A histidine, set between a threonine and a tyrosine on an accessible strand, marks the binding site on the effector component of propane 2-monooxygenase from Rhodococcus jostii.

The target sequence: MSMQFGSSTEFSNMCGVTLMNTPIGRVVAEVMGAKDGVELTEYPSMIRVDGQRLLDFDYEELTDALGQEFDGSIFEEISSTHYGRMVHLDEKTLLFASPEDAAEYIGFDLTAQ

The starting minibinder, 89 residues long: SLKELEEKALEAYLDFYLFVVETFSAFYKKKKNGIDFHFSPYFQKNYNKLKKEAKDFLEKHKNESELIKILLKEHEKVVKIAEKELKKI

The two are predicted to dock like this:
Amino acid sequence: MSMQFGSSTEFSNMCGVTLMNTPIGRVVAEVMGAKDGVELTEYPSMIRVDGQRLLDFDYEELTDALGQEFDGSIFEEISSTHYGRMVHLDEKTLLFASPEDAAEYIGFDLTAQ
Amino acid sequence: SLKELEEKALEAYLDFYLFVVETFSAFYKKKKNGIDFHFSPYFQKNYNKLKKEAKDFLEKHKNESELIKILLKEHEKVVKIAEKELKKI
């Protein structure tokens, strides 16, 4: 049995967010759970959304699914915790498993100072 | 009915209890594996809401059921442990 095979690689390639189990949080979880490689774990008050390498929370897609405007402010309000590197853009929130993949967005924003 | 009341009390207790247990379990598991784990700016607000909702329901009905009295005492223990752990973080 190889310890590196299952534990280390899986965590280094994974990212995730814990959403509050509210009507809005359920819609977000349903949209994300339909995507390849996304796993949901539901608890009474929260839903964990785990993905491989990248979770792309597209506001236009979520707005369509919710039937009302969804933006970064609403995303933050329903989020509890996350692991990985989170990037907030105008039109989406991206959650990367790898800091290197996120650096493309973060480094550009930091130079705007 | 009493059965329905006790089911609601258990749900109220578990809403908070599982939020606490699963949050700290995830935190320590990620920390142990060297993975950054982040608390949202809204974490404390959500924690306080669930803590209060459970306490209020259990306090309101504690004299209607021995189970609910027990759940209230367990809730108080969970709060004490959770707040000790939050101070470490």

The binder lays a short strand alongside that histidine, the target's His82, while its first two helices cover the neighbouring surface. All structures and outcomes here are computed from models of the interface, not measured. Each design mutates the parent sequence, meaning the best binder so far.

The binder's His38 rests against target His82, and their backbones are hydrogen bonded. What does H38Q do to this pair of strands?

Result: The design ranks far lower, and the parent sequence stays. The binder can no longer be placed reliably on the target, so there are no trustworthy contacts to explain the drop.

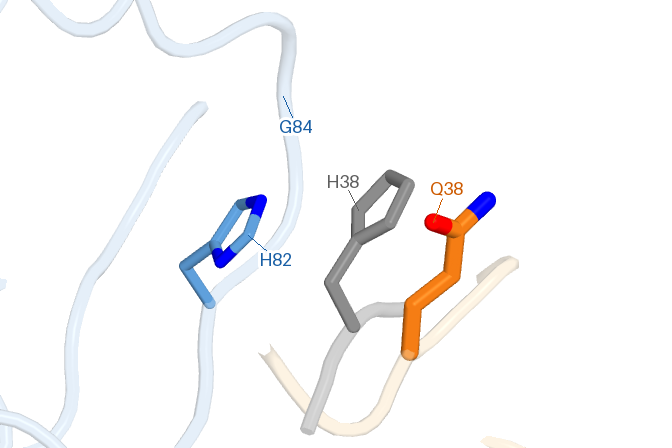
H38Q, with the old side chain in gray, the new one in orange, and target His82 and Gly84 in blue. The close-ups each come from a single predicted structure, whose polar contacts are dashed; a bond that most other predictions lack is treated as absent in the text.

In the binder's first helix, Asp15 hydrogen bonds through its backbone to target Ser45, while loop residue Asp36 only grazes target His82, Tyr83 and Gly84. How do D15S and D36E fare together?

Result: Predicted affinity increases, and both mutations enter the parent sequence. Ser15 keeps the backbone bond, and Glu36 brushes target Tyr83, Gly84 and Arg85. The longer acid may reach the positive arginine more easily, but this design cannot credit either mutation alone.

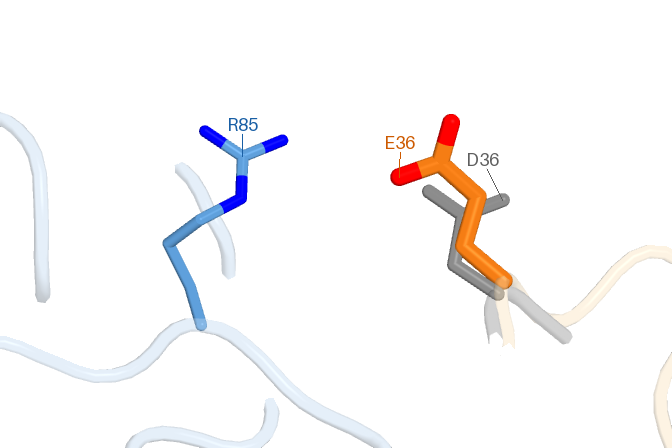
D36E beside the target's Arg85.

What if the binder's His38, paired with target His82, shrinks to serine in H38S?

Result: The rank is about the same, and the parent sequence stands. Ser38 keeps the backbone bond and packing, suggesting that the pairing needs no ring. Binder Lys29 and Asn33 also meet target Phe11, and binder Glu36 pairs its backbone with target Gly84.

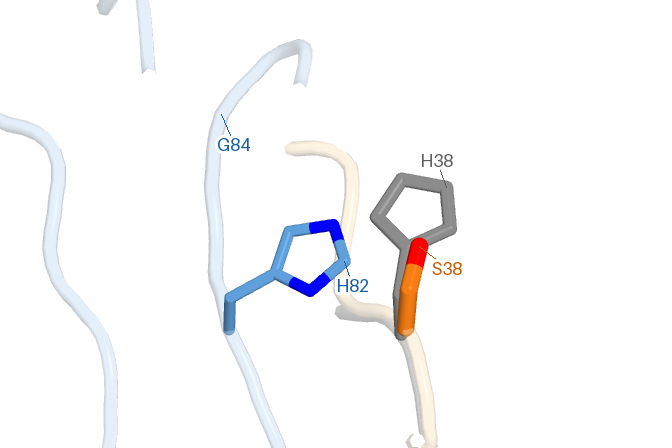
H38S with target His82 and Gly84.

Late in the first helix, the binder's Lys30 leans on target Tyr83. How does the shorter, neutral side chain of K30N compare?

Result: It is predicted to bind slightly better and is carried forward. Asn30 still touches the tyrosine, while binder Glu22 loses a salt bridge to target Arg48. These contacts do not explain the small gain.

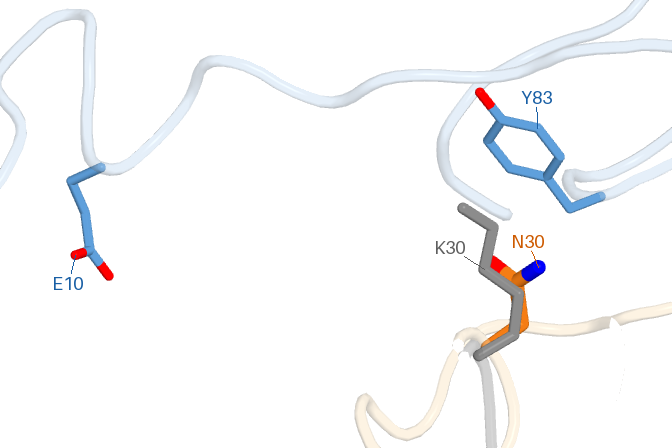
K30N near target Glu10 and Tyr83.

The binder's Glu22, midway along that helix, lies against target Tyr43 and Met46 and hydrogen bonds to the tyrosine. What happens when E22I makes it hydrophobic?

Result: Predicted affinity hardly moves, so Glu22 stays. Ile22 touches both residues without the hydrogen bond, and binder Asn46 gains a bond to the backbone of target Glu77. Packing may be the main job of position 22.

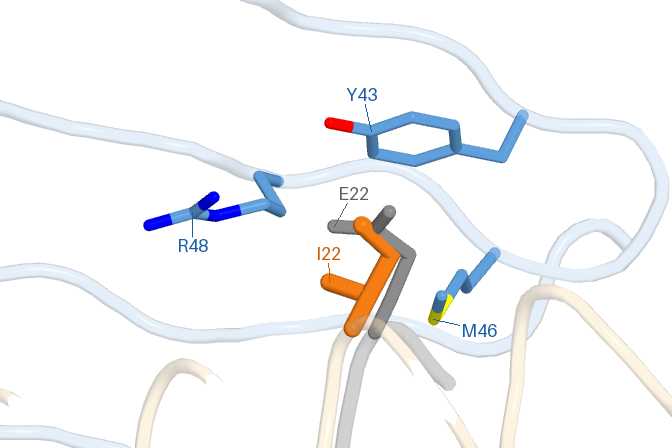
E22I among target Tyr43, Met46 and Arg48.

In the current parent sequence, Glu36 pairs with the backbone of target Gly84 and forms a salt bridge with target Arg85. Tyr42, in the binder's second helix, covers target Glu76 and Glu77. What follows from E36D with Y42S?

Result: Predicted affinity decreases, and neither mutation is kept. Asp36 makes only glancing contact, while Ser42 hydrogen bonds to target Glu76 and still touches Glu77. The loosened loop or the missing aromatic ring could each be responsible.

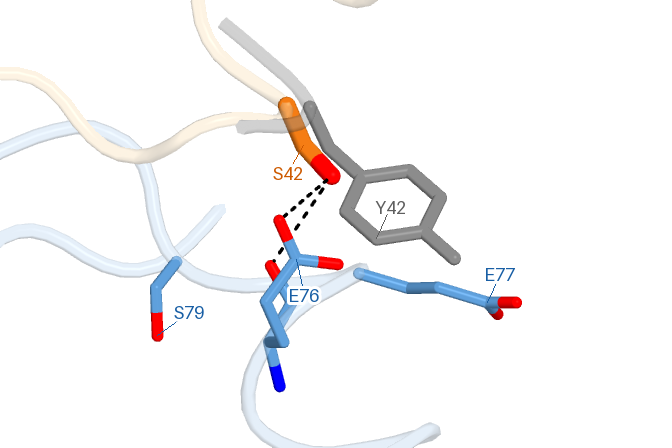
Y42S with target Glu76, Glu77 and Ser79.

One turn further along, the binder's Asn46 touches target Met20. What does a ring do here, in N46H?

Result: The design ranks higher and becomes the parent sequence. His46 retains the methionine contact, reaches target Ser80, and hydrogen bonds to the backbone of target Glu77 and Ser79. Binder Phe19 and Phe43 also settle against that Ser80. Histidine probably suits this spot by combining a flat packing face with polar nitrogens.

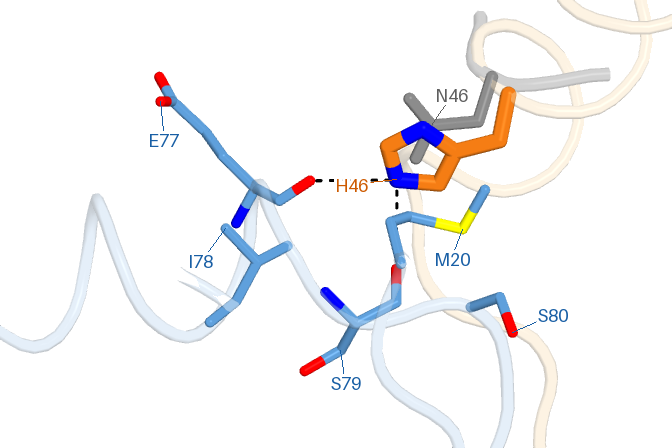
N46H amid target Met20, Glu77, Ile78, Ser79 and Ser80.

Back in the first helix, binder Leu18 sits on target Pro44. Does an aromatic replacement, L18Y, matter?

Result: The design ranks about level and is set aside. Tyr18 sits on the same proline, which apparently accepts either side chain. New contacts from binder Lys29 and Asn30 to target Phe11 bring no evident benefit.

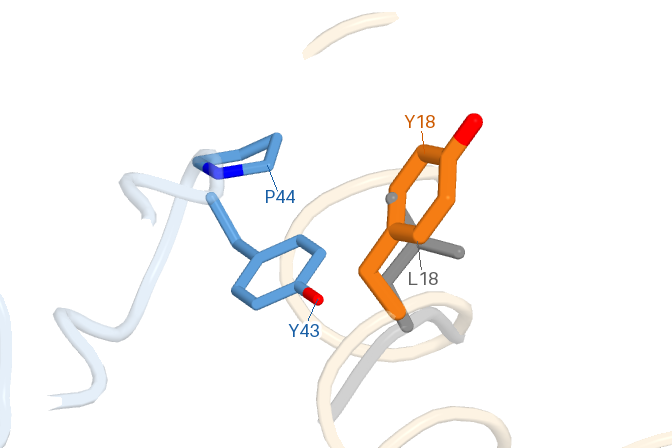
L18Y beside target Tyr43 and Pro44.

With His46 now in the binder, how does H38S fare opposite its strand partner, target His82?

Result: Predicted affinity is essentially unchanged, and His38 stays. Serine preserves the pairing, probably because those hydrogen bonds use main-chain atoms, although binder Phe19, Phe43 and His46 stop packing against target Ser80.

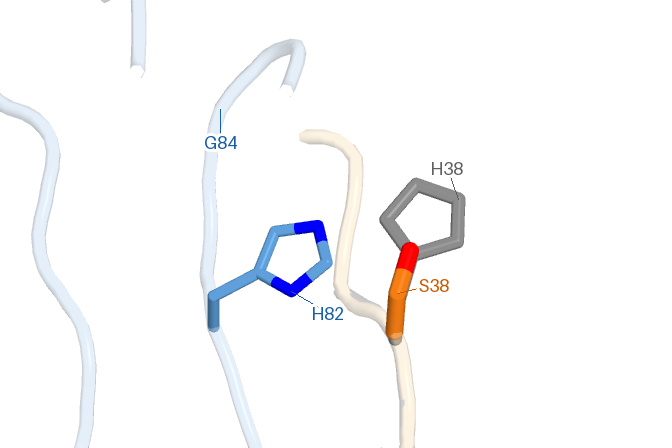
H38S alongside target His82 and Gly84.

The binder's Glu36 holds target Gly84 by its backbone and target Arg85 by charge. What does E36D do alone?

Result: The rank is similar, and Glu36 is retained. Asp36 makes both interactions, so either acid seems adequate. This points to Y42S as the likelier cause of the earlier paired loss, though the parent sequence has changed since.

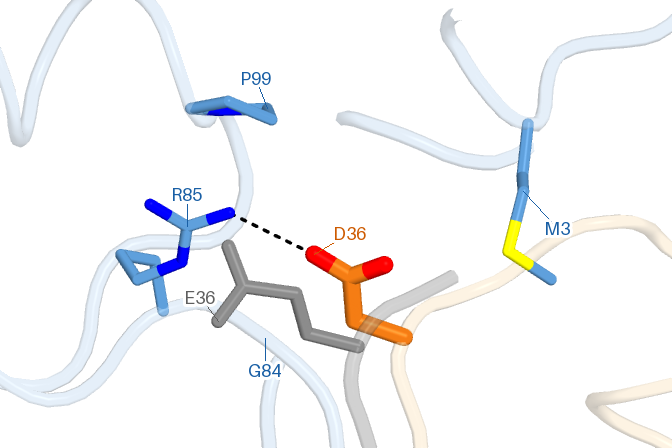
E36D with target Met3, Gly84, Arg85 and Pro99.

Just past the binder's strand, Ser40 nestles against target Ser79 and Ser80, hydrogen bonds to the backbone of target Glu76 and Ser79, and pairs its own backbone with Ser80. What comes of the longer polar side chain in S40Q?

Result: The design is predicted to bind far worse and is dropped. No dependable bound arrangement emerges. Glutamine is plausibly too long for a space where serine's small hydroxyl reaches the target's main chain.

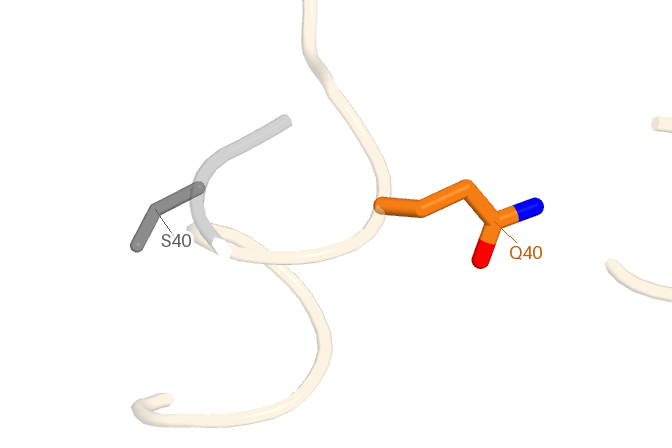
S40Q, with the old binder laid onto the new pose and no target residue near enough to draw.

Binder Leu18 contacts target Pro44, and Phe39 on the binder's strand contacts target Thr81. Where does L18Y with F39L rank?

Result: It roughly ties with the parent sequence, which stays. Tyr18 spans target Tyr43 and Pro44, while Leu39 only skims target Ser80 and Thr81. Both mutations may be mild, since L18Y alone also changes little.

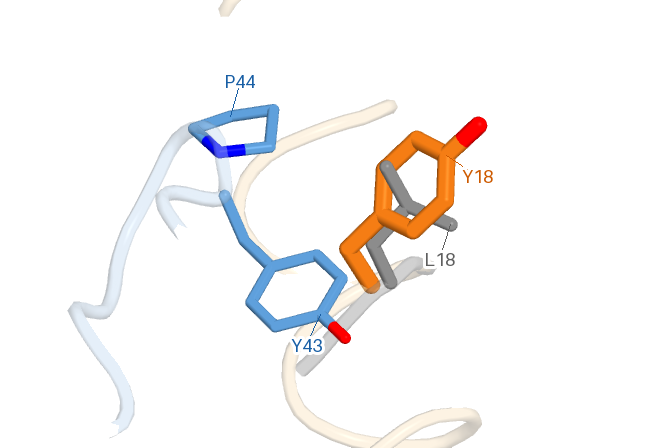
L18Y with the target's Tyr43 and Pro44.

Leu14, in the binder's first helix, lies at the fringe of target Pro44. What does the larger L14F offer?

Result: Predicted affinity holds steady, and the mutation is not kept. Phe14 scarcely reaches the proline either, suggesting that this position is too peripheral to contribute much.

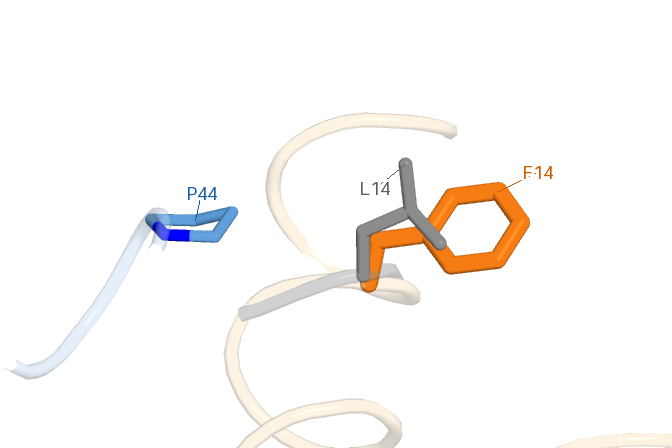
L14F near target Pro44.

Suppose binder Glu36, the partner of target Gly84 and Arg85, becomes a large aromatic. How does E36W fare?

Result: Predicted affinity is lower, so Glu36 remains. Trp36 keeps the backbone bond and trades the salt bridge for packing against target Arg85 and Gln113, while binder Asn30 loses target Tyr83. The bulky double ring may disturb how the neighbouring residues sit.

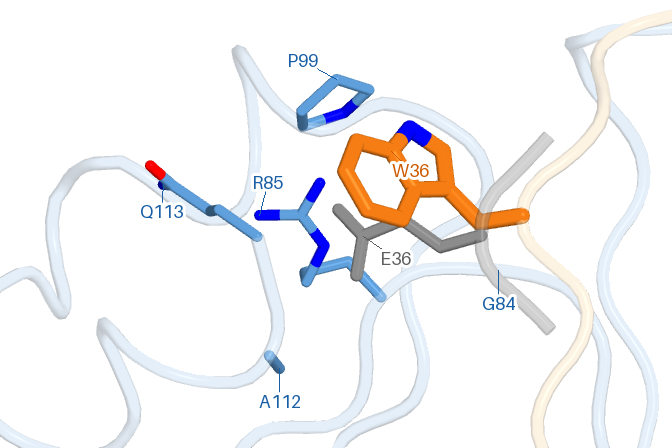
E36W among target Gly84, Arg85, Pro99, Ala112 and Gln113.

In the binder's first helix, Leu18 meets target Pro44, while Ala26 has no consistent partner. What happens with L18Y and A26T?

Result: The design is predicted to bind about as well, and neither mutation is adopted. Tyr18 touches target Tyr43 and Pro44, and Thr26 hydrogen bonds to target Arg48. Binder Glu22 swaps its hydrogen bond from target Tyr43 to Thr18, so gains and losses may cancel.

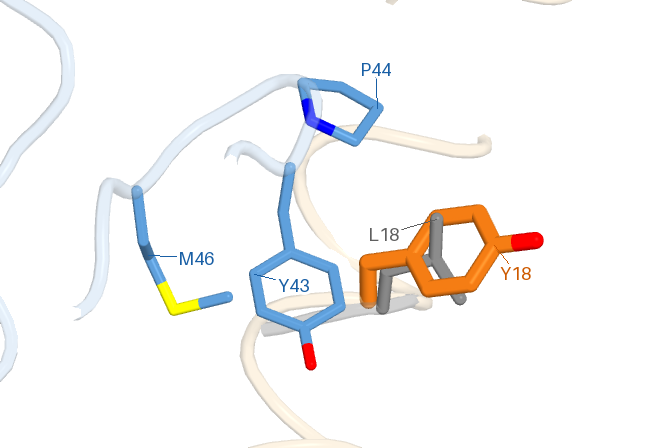
L18Y near target Tyr43, Pro44 and Met46.

Asn33 ends the same binder helix without lasting contact with the target. What does the hydrophobic N33L change?

Result: The rank barely shifts, and Asn33 stays. Leu33 and binder Lys29 reach target Phe11, but packing around target Ser80 is lost, perhaps offsetting the addition.

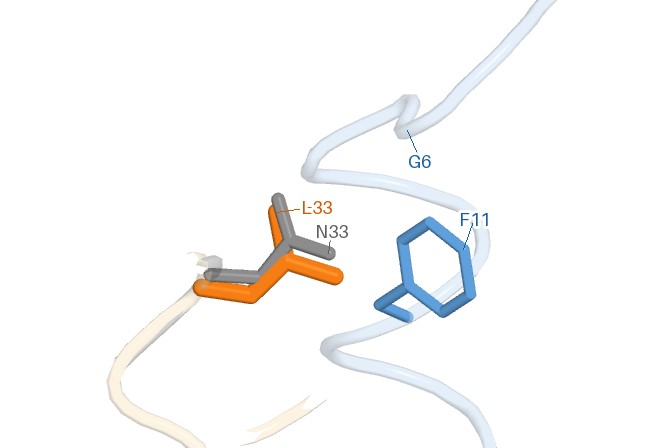
N33L with target Gly6 and Phe11.

Binder His38 pairs with target His82, whereas Ile70 in the third helix lies off the interface. How do H38S and I70E do together?

Result: Predicted affinity is comparable, leaving the parent sequence in place. Ser38 maintains the pairing, and packing at target Ser80 again falls away. Glu70 stays clear of the target, which probably explains why its charge is tolerated.

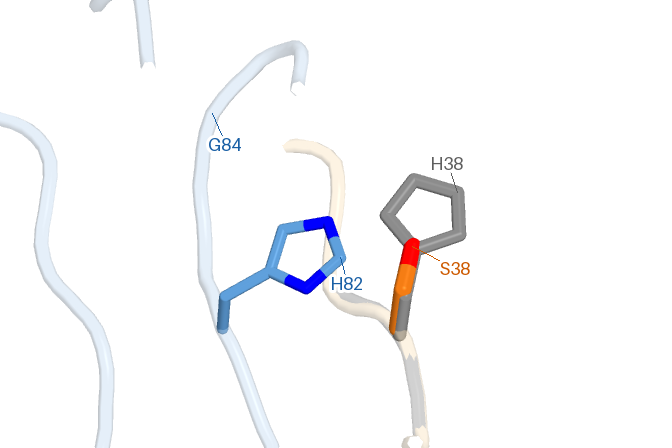
H38S next to target His82 and Gly84.

What if E36Y puts a single ring where the binder's glutamate engages target Gly84 and Arg85?

Result: The design ranks about equal and is not carried forward. Tyr36 keeps the backbone bond and lies against the arginine. The salt bridge thus looks replaceable, and tryptophan's penalty more likely reflects size or shape than lost charge.

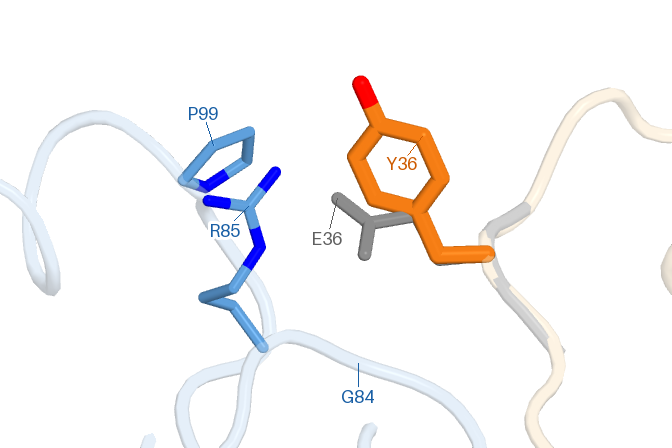
E36Y with target Gly84, Arg85 and Pro99.

Binder His38 pairs with target His82, and binder His46 touches target Met20 and Ser80 while bonding to the backbone of Glu77 and Ser79. What do H38T and H46W bring?

Result: Predicted affinity is little changed, and both histidines stay. Thr38 preserves the pairing. Trp46 covers target Met20 and Thr22 and keeps only the bond to Glu77, while binder Ser40 loses its bond to target Glu76. Broader packing may compensate for the lost hydrogen bonds.

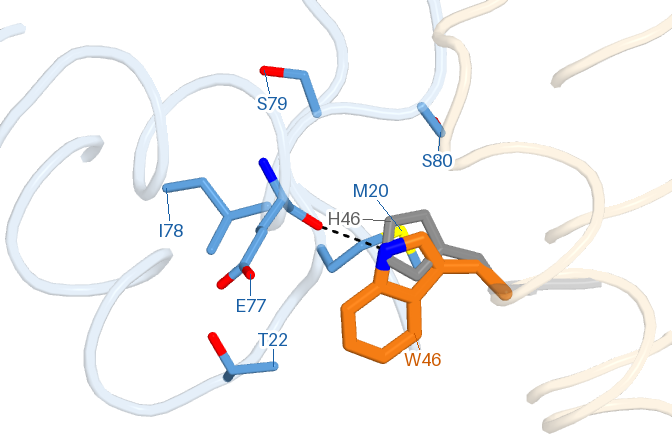
H46W amid target Met20, Thr22, Glu77, Ile78, Ser79 and Ser80.

The best design overall carries D15S, K30N, D36E and N46H. It ranks far higher than the start, and its interface is predicted with confidence.

Its sequence: SLKELEEKALEAYLSFYLFVVETFSAFYKNKKNGIEFHFSPYFQKHYNKLKKEAKDFLEKHKNESELIKILLKEHEKVVKIAEKELKKI

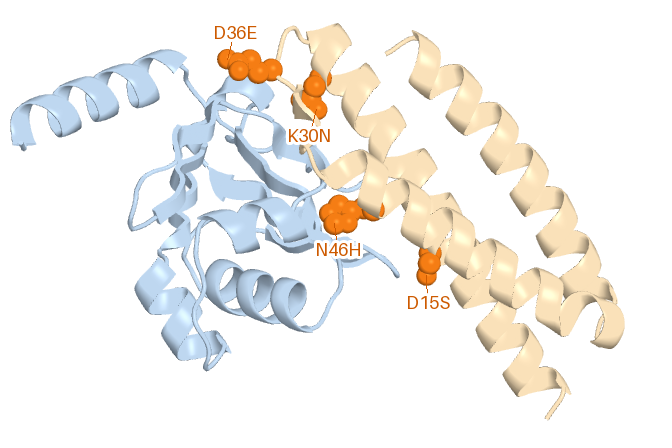
The final complex, with the target in pale blue, the binder in pale orange, and side chains that differ from the start as orange spheres.

So what does this target want from a binder? The predictions favor backbone pairing from binder positions 36, 38 and 40 to target Gly84, His82 and Ser80. Position 40 favors the small serine. Position 38 accepts histidine, serine or, in a paired mutation, threonine. Position 36 can meet target Arg85 with either acid or with tyrosine. Beside this strand, histidine at binder position 46 gives the clearest gain from a single mutation, touching target Met20 while bonding to the target's backbone.

Around that core, the favored models place binder Phe37 and Phe43 on target Thr81, binder Phe19 on target Met20 and Met46, and binder Tyr42 over target Glu76 and Glu77. Asparagine is slightly preferred to lysine at binder position 30, and Ser15 is supported only as half of a pair. Larger or more hydrophobic side chains at binder positions 14, 18, 22 and 33 add little. The predictions argue against glutamine at 38 or 40, tryptophan at 36 and, less certainly, trading the ring at 42 for serine.